Substitutions in a nanobody designed against YgiN

The target was the quinol monooxygenase YgiN from Pseudonocardia endophytica. The site combined a helical surface with a neighboring strand and nearby loop residues. Every structure and binding effect described here was predicted by computer, and none was measured.

Target sequence: MVARYRTAPADADDVARLLVDYAPQVRDEPGCVSFVAARSPDDPASFVLLEHYRDQSAFDQHVNSEHYAAVARDKIRPLLTERAVEFYDTVE

Starting nanobody: QVQLVETGGGLVQAGGSLRLSCATSGFISRFLIAGWYRQAPGKERELVASIFRYGSTSYADSVKGRFTISRDNAKNTISLEMNSLKPDDTAVYYCNIDDLGSVDTDNWGQGTQVTVSS

Predicted complex (target, then binder):
Amino acid sequence: MVARYRTAPADADDVARLLVDYAPQVRDEPGCVSFVAARSPDDPASFVLLEHYRDQSAFDQHVNSEHYAAVARDKIRPLLTERAVEFYDTVE
Amino acid sequence: QVQLVETGGGLVQAGGSLRLSCATSGFISRFLIAGWYRQAPGKERELVASIFRYGSTSYADSVKGRFTISRDNAKNTISLEMNSLKPDDTAVYYCNIDDLGSVDTDNWGQGTQVTVSS
């Protein structure tokens, strides 16, 4: 899964800090293979999240998690001006 | 912005059944979470049932075994089958979805009234 976030410039540092707090909680999920949040050096209000879950059930459990609701939905989402999510299957 | 229209509410006797339907203007196959919520007079809106992108479901303890959430991707609808209804289930029922291209989660329809008489 690839998520793309954009913030207002004034909120970008706050979103970066929230992602630092959020990432270890996602990585602790049994179904999470990897989770990487990255910030664009040329556009500091732009972020990409590279997320890999073992299967479809693991992804549903991720979205049903307490940290998804408490951090991603309730703290990060209100600071975003744009949000897009795209799904991919690994080619291997 | 996804448009949400709830239908199927009404007046039923305790022990009765209703099936609620939520029509959406978008493709429900692209949501992360869809849910049914209810709000009784003087109470806060509460989550009743959720269906996730890949078909997992979750229910409030007060409705487990009685309510079933489902989706029909071809019709762009999310349904709530309600059985063994109790007077305490009386509320306005709302659907809501977490759409992939939206940052706004405060988009609510008018809902559909469910009234359960004793």

Numbering runs sequentially along each chain, without an antibody scheme. Initially, the binder's CDR1 and CDR2 lay against the target's F59, D60, V63 and F87, while CDR3 followed the strand around R83. Each design was built on and compared with the baseline, meaning the best design up to that point.

Design 1. I33E+D98G, in CDR1 and CDR3, made the nanobody far less likely to bind, by the model. Binder I33 had rested against target V63, while binder D98 had hydrogen-bonded to target Y68 and formed salt bridges with R77 and R83. The variant could not be placed reliably, and either substitution might have been responsible.

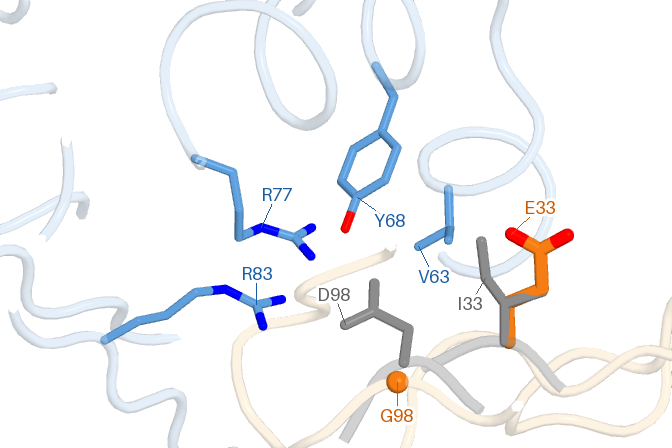
I33E+D98G overlaid on the baseline pose near target V63, Y68, R77 and R83, with old side chains gray, new ones orange and target residues blue. Here and below, any dashes link polar atoms that lie close in one sampled model; only those that persist from model to model count as bonds in the text.

Design 2. D98K was predicted to be strongly deleterious, and no dependable binding arrangement emerged. Lysine put a positive charge where aspartate had paired with target R77 and R83, probably turning attraction into repulsion.

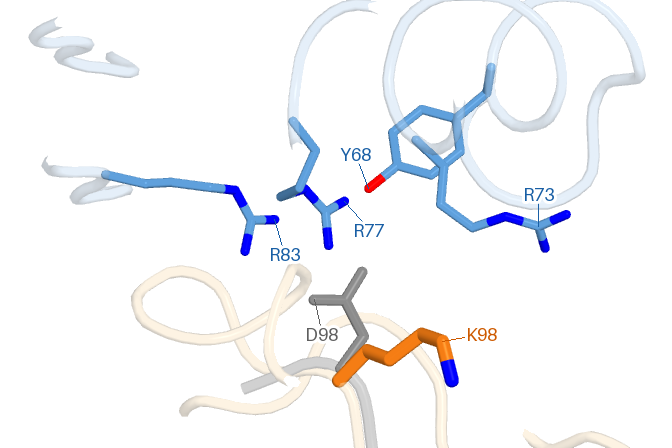
D98K overlaid on the baseline pose near target Y68, R73, R77 and R83.

Design 3. L100D, in CDR3, was predicted to be neutral, so the baseline stayed. Leucine's contacts with target V85 and F87 gave way to a main-chain hydrogen bond with V85, and binder V103 lost touch with target L80. Leucine's hydrophobic bulk seemed dispensable.

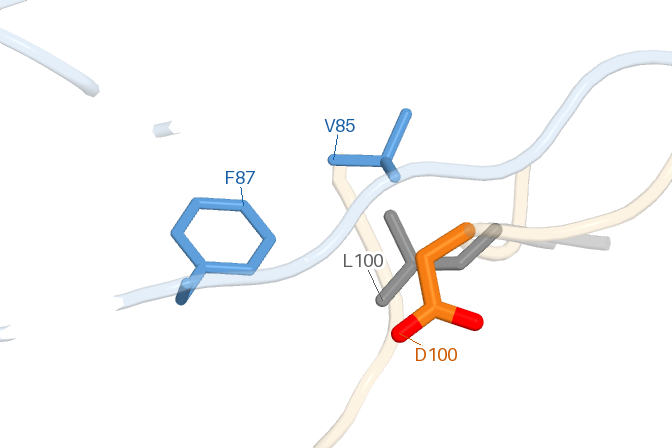
L100D with target V85 and F87.

Design 4. With L100A, predicted affinity increased, and this became the baseline. Alanine still touched target V85 but no longer reached F87, and binder D99 lost its backbone hydrogen bond to target R83. Those losses did not explain the gain, though a smaller side chain may have fitted more comfortably beside the strand.

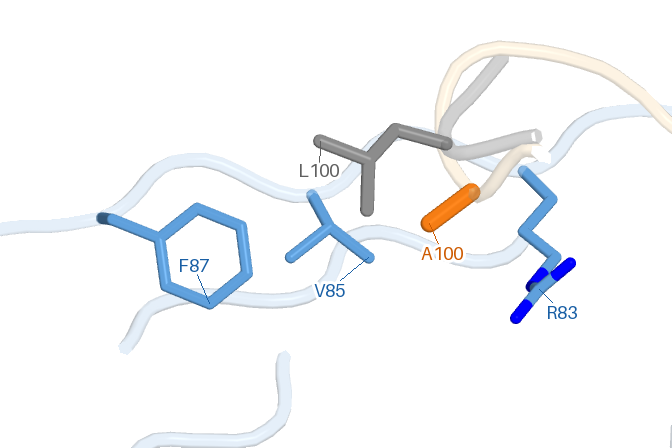
L100A with target R83, V85 and F87.

Design 5. F52M+Y54F, both in CDR2, was predicted to be beneficial and was carried forward. Methionine kept the contacts with target D60, V63 and N64. F54 retained tyrosine's contacts with target Q56, F59 and D60 and also reached F87, plausibly suiting that aromatic patch. Binder I33 and S50 gained contacts with target N64. Neither substitution could be credited alone.

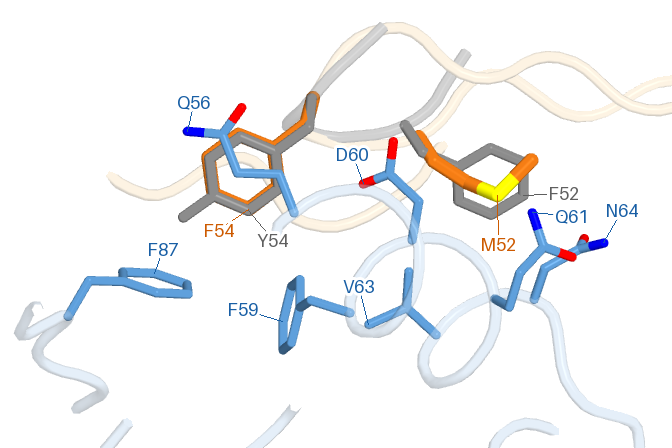
F52M+Y54F with target Q56, F59, D60, Q61, V63, N64 and F87.

Design 6. G101D, in CDR3, made binding more likely, by the model, and joined the baseline. Glycine had made no consistent contact, whereas aspartate hydrogen-bonded to the backbone of target V85, probably helping secure the loop to the strand. Binder D99 regained its bond to target R83, while binder S50 lost its bond to target N64.

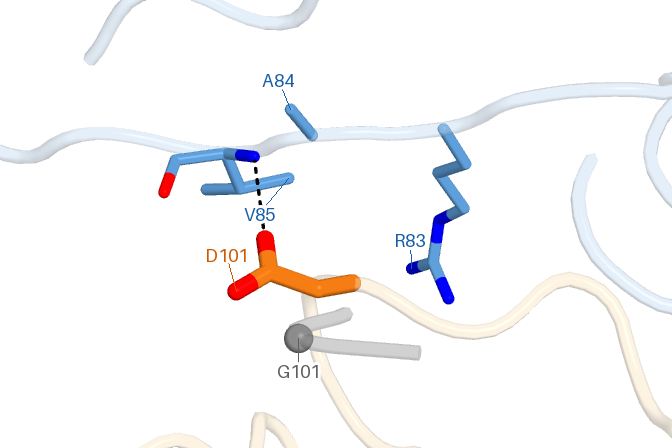
G101D with target R83, A84 and V85.

Design 7. S56Y, in CDR2, was predicted to be harmful. Serine had hydrogen-bonded to target D60 through both backbone and side chain. Tyrosine kept the backbone bond and added contact with target Q61, but that apparently did not make up for losing the short, well-placed hydroxyl.

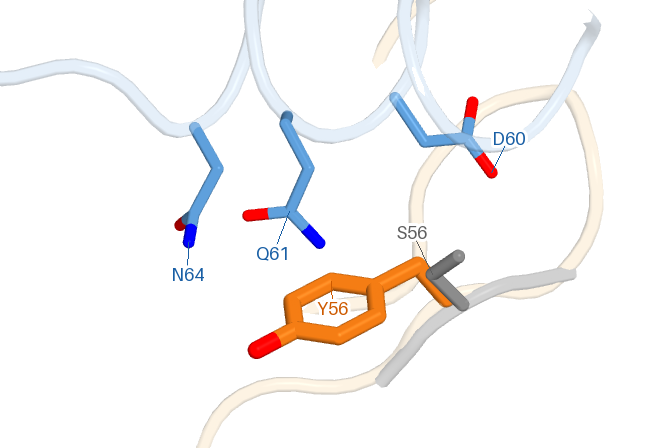
S56Y with target D60, Q61 and N64.

Design 8. Predicted affinity decreased with A100E. Glutamate reached target F87 and made a main-chain bond with V85, and binder T105 touched target R73. However, binder R30 and D101 lost their hydrogen bonds to the V85 backbone, suggesting that the longer side chain disturbed its neighbors.

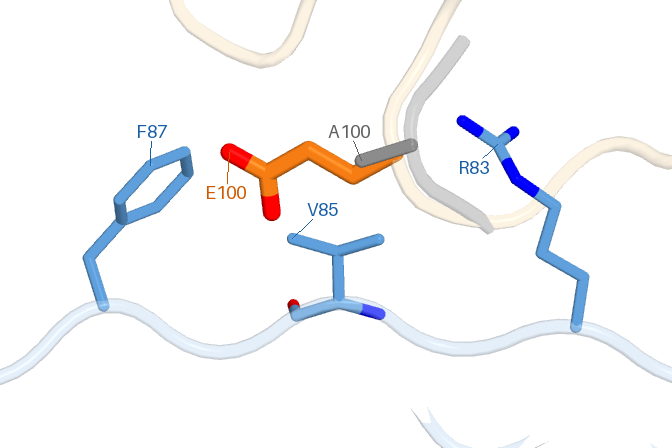
A100E with target R83, V85 and F87.

Design 9. M52F+S58E, in CDR2, left the nanobody less likely to bind, by the model. Phenylalanine met target D60, V63 and N64 as methionine had, and binder position 58 only grazed N64 before and after. Binder D101 lost its bond to target V85, but the local contacts did not show which substitution was at fault.

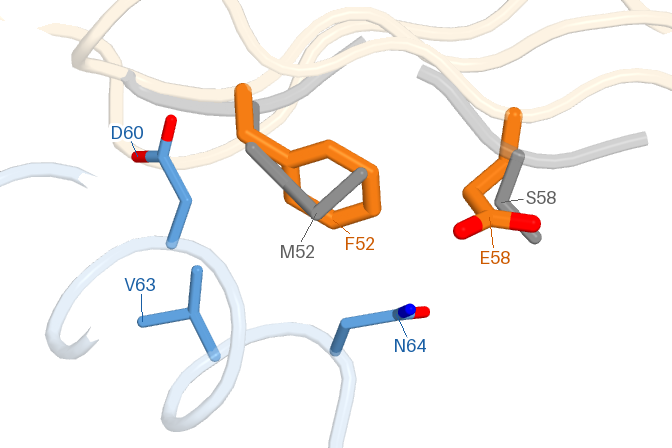
M52F+S58E with target D60, V63 and N64.

Design 10. D98S was predicted to be very harmful. Serine hydrogen-bonded to target R77 but lost the salt bridges and the bond to target Y68. A new backbone bond from binder A100 to target R83 did not compensate. Together with D98K, this suggested that the negative charge itself mattered.

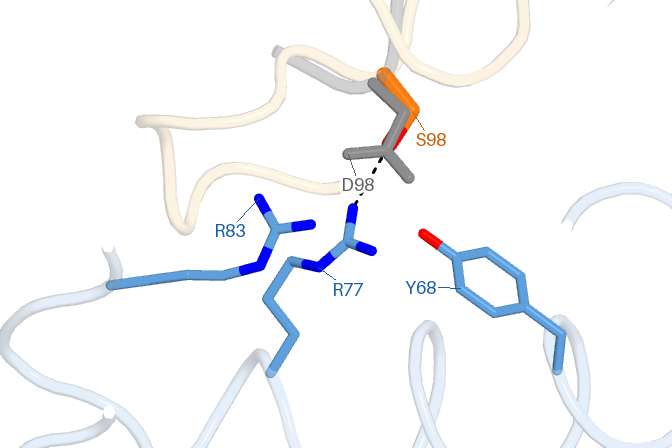
D98S with target Y68, R77 and R83.

Design 11. R53L, in CDR2, was predicted to be harmless but brought no gain, so arginine stayed. Leucine preserved the packing against target F59 and F87 and the backbone bond to D60. Binder D98 and T105 added contacts with target Y68 and R73, respectively. Arginine's hydrocarbon stem seemed to matter more than its charge.

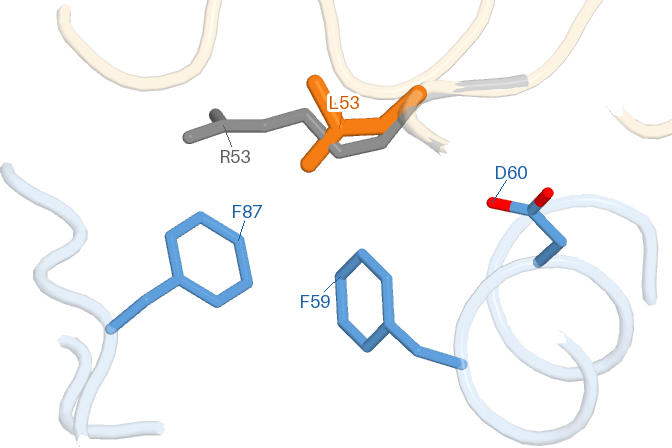
R53L with target F59, D60 and F87.

Design 12. With A100L, predicted affinity decreased sharply. The restored leucine reached target F87 again, but binder R30 and D101 lost their bonds to the target V85 backbone, as with glutamate. Bulk here appeared to cost more in neighboring hydrogen bonds than it returned in packing.

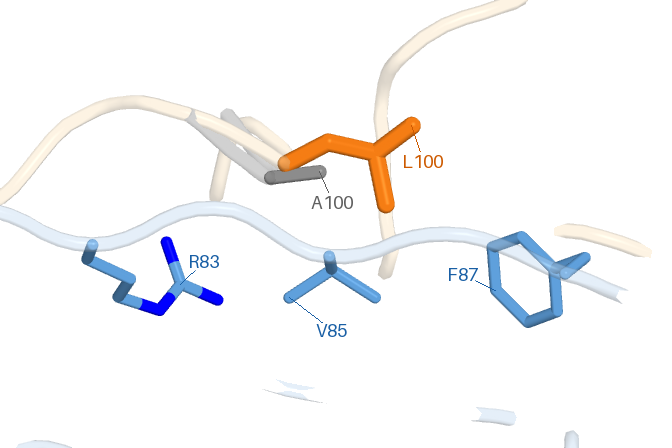
A100L with target R83, V85 and F87.

Design 13. S56I was predicted to be deleterious. Isoleucine lay against target S57, D60 and Q61 and kept the backbone bond to D60, but its side chain could not hydrogen-bond. As with tyrosine, broader contact seemed a poor trade for serine's hydroxyl.

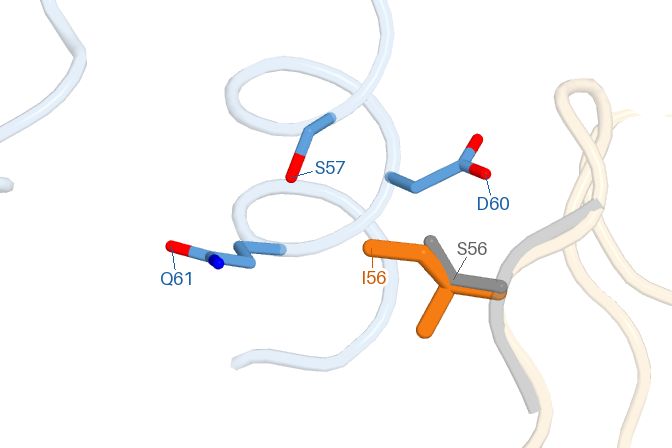
S56I with target S57, D60 and Q61.

Design 14. F54V made binding much less likely, by the model, and the variant had no trustworthy position on the target. The phenyl ring had spanned target Q56, F59, D60 and F87. Valine, although hydrophobic, was probably too short to cover that surface.

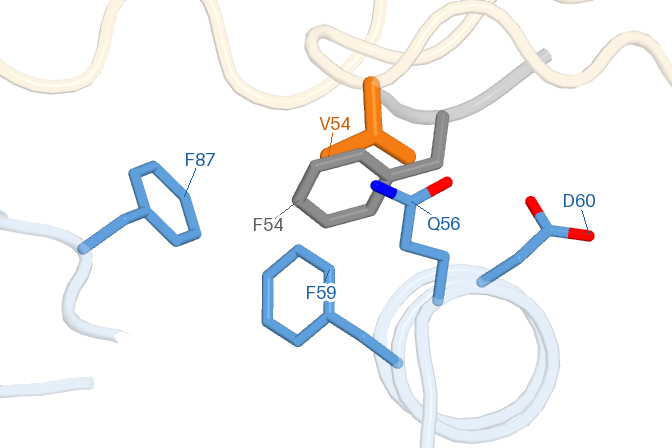
F54V with target Q56, F59, D60 and F87.

Design 15. R53G lowered predicted affinity. Glycine only brushed target D60, losing the backbone bond and the packing against target F59 and F87. Since leucine had been tolerated, the likely problem was missing nonpolar bulk, perhaps along with a floppier loop.

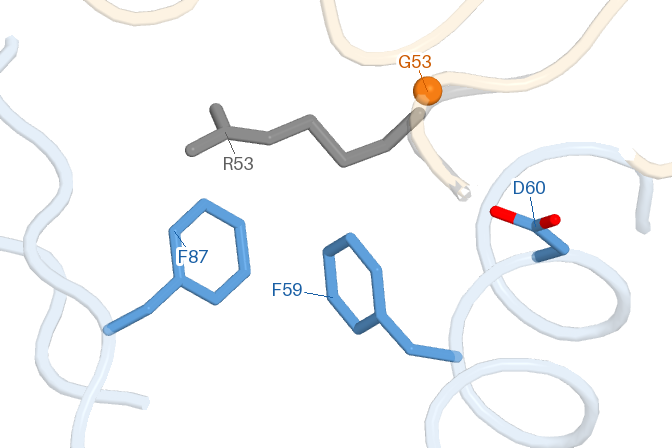
R53G with target F59, D60 and F87.

Design 16. I33G was predicted to be highly deleterious. Isoleucine's contact with target V63 vanished, probably leaving a gap beside the helix. Binder R30 gained a salt bridge with target E86, while binder D101 lost its bond to target V85.

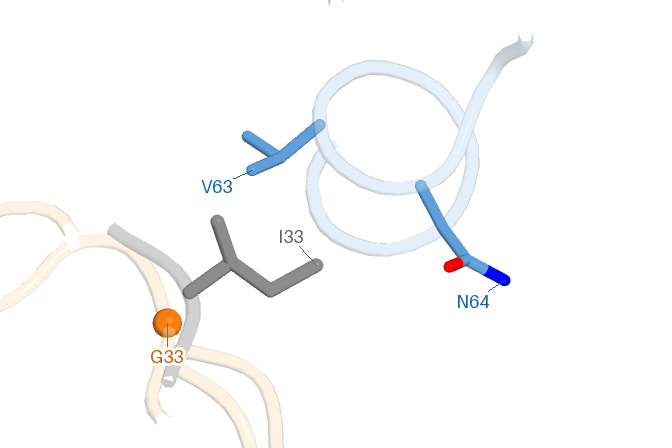
I33G with target V63 and N64.

Design 17. F54Q+D98S caused a large decrease in predicted affinity, and the complex could not be modelled with confidence. The pair removed both the ring lying against target F59 and F87 and the charge facing target R77 and R83. D98S alone had already been predicted to be very harmful, so glutamine's share was unknown.

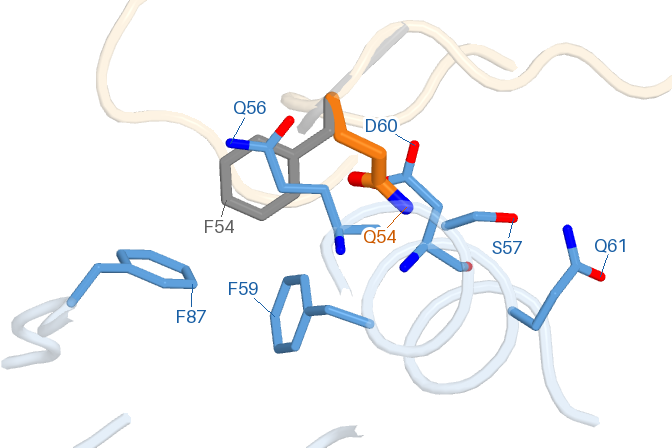
F54Q overlaid on the baseline pose near target Q56, S57, F59, D60, Q61 and F87.

Design 18. D99G, in CDR3, was predicted to be harmful. The backbone bond to target R83 survived, but binder A100 lost contact with target V85. The aspartate side chain had no evident target partner, so glycine may have acted by loosening the loop.

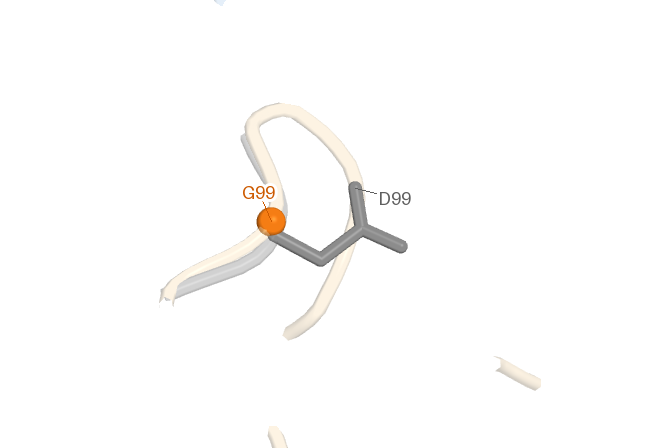
D99G, with no target residue close enough to be drawn.

Design 19. V103F, in CDR3, was less likely to bind, by the model. Phenylalanine kept valine's contacts with target L80 and E82 and added T81. Binder Y37 and A100 gained hydrogen bonds to target R73 and V85, respectively, but binder D101 lost its bond to V85. The larger ring may have shifted the loop unfavorably.

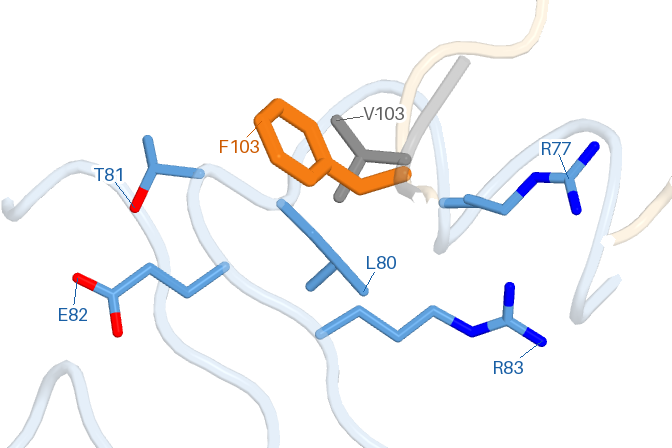
V103F with target R77, L80, T81, E82 and R83.

The best overall was design 6, carrying F52M+Y54F+L100A+G101D. By the model, it was far more likely to bind than the starting nanobody, although its interface was predicted with only moderate confidence.

Final nanobody: QVQLVETGGGLVQAGGSLRLSCATSGFISRFLIAGWYRQAPGKERELVASIMRFGSTSYADSVKGRFTISRDNAKNTISLEMNSLKPDDTAVYYCNIDDADSVDTDNWGQGTQVTVSS

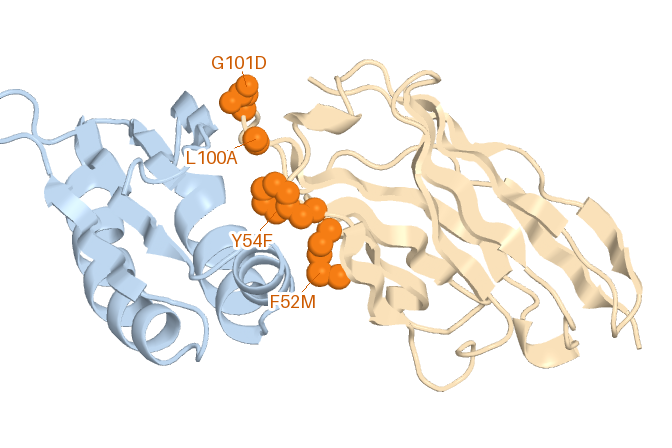
The final complex, with the target pale blue, the binder pale orange and side chains that differ from the start shown as orange spheres.

Along the target's helical surface and F87, the predictions favored nonpolar side chains on the binder: isoleucine at 33 against target V63, an aromatic ring at 54 against target F59 and F87, and arginine or leucine at 53 beside it. Binder M52 was favored only in combination with F54. Target D60 anchored the CDR2 backbone and was best served by the small hydroxyl of binder S56.

In CDR3, the predictions favored aspartate at binder position 98, facing target Y68, R77 and R83. Along the strand, they favored a small alanine at 100, an aspartate at 101 bonded to the target V85 backbone, and keeping binder D99 and V103. They argued against removing or reversing the charge at 98, shrinking 54 to valine, putting glycine at 33, 53 or 99, and adding bulk at 56, 100 or 103, even where that bulk touched more of the target.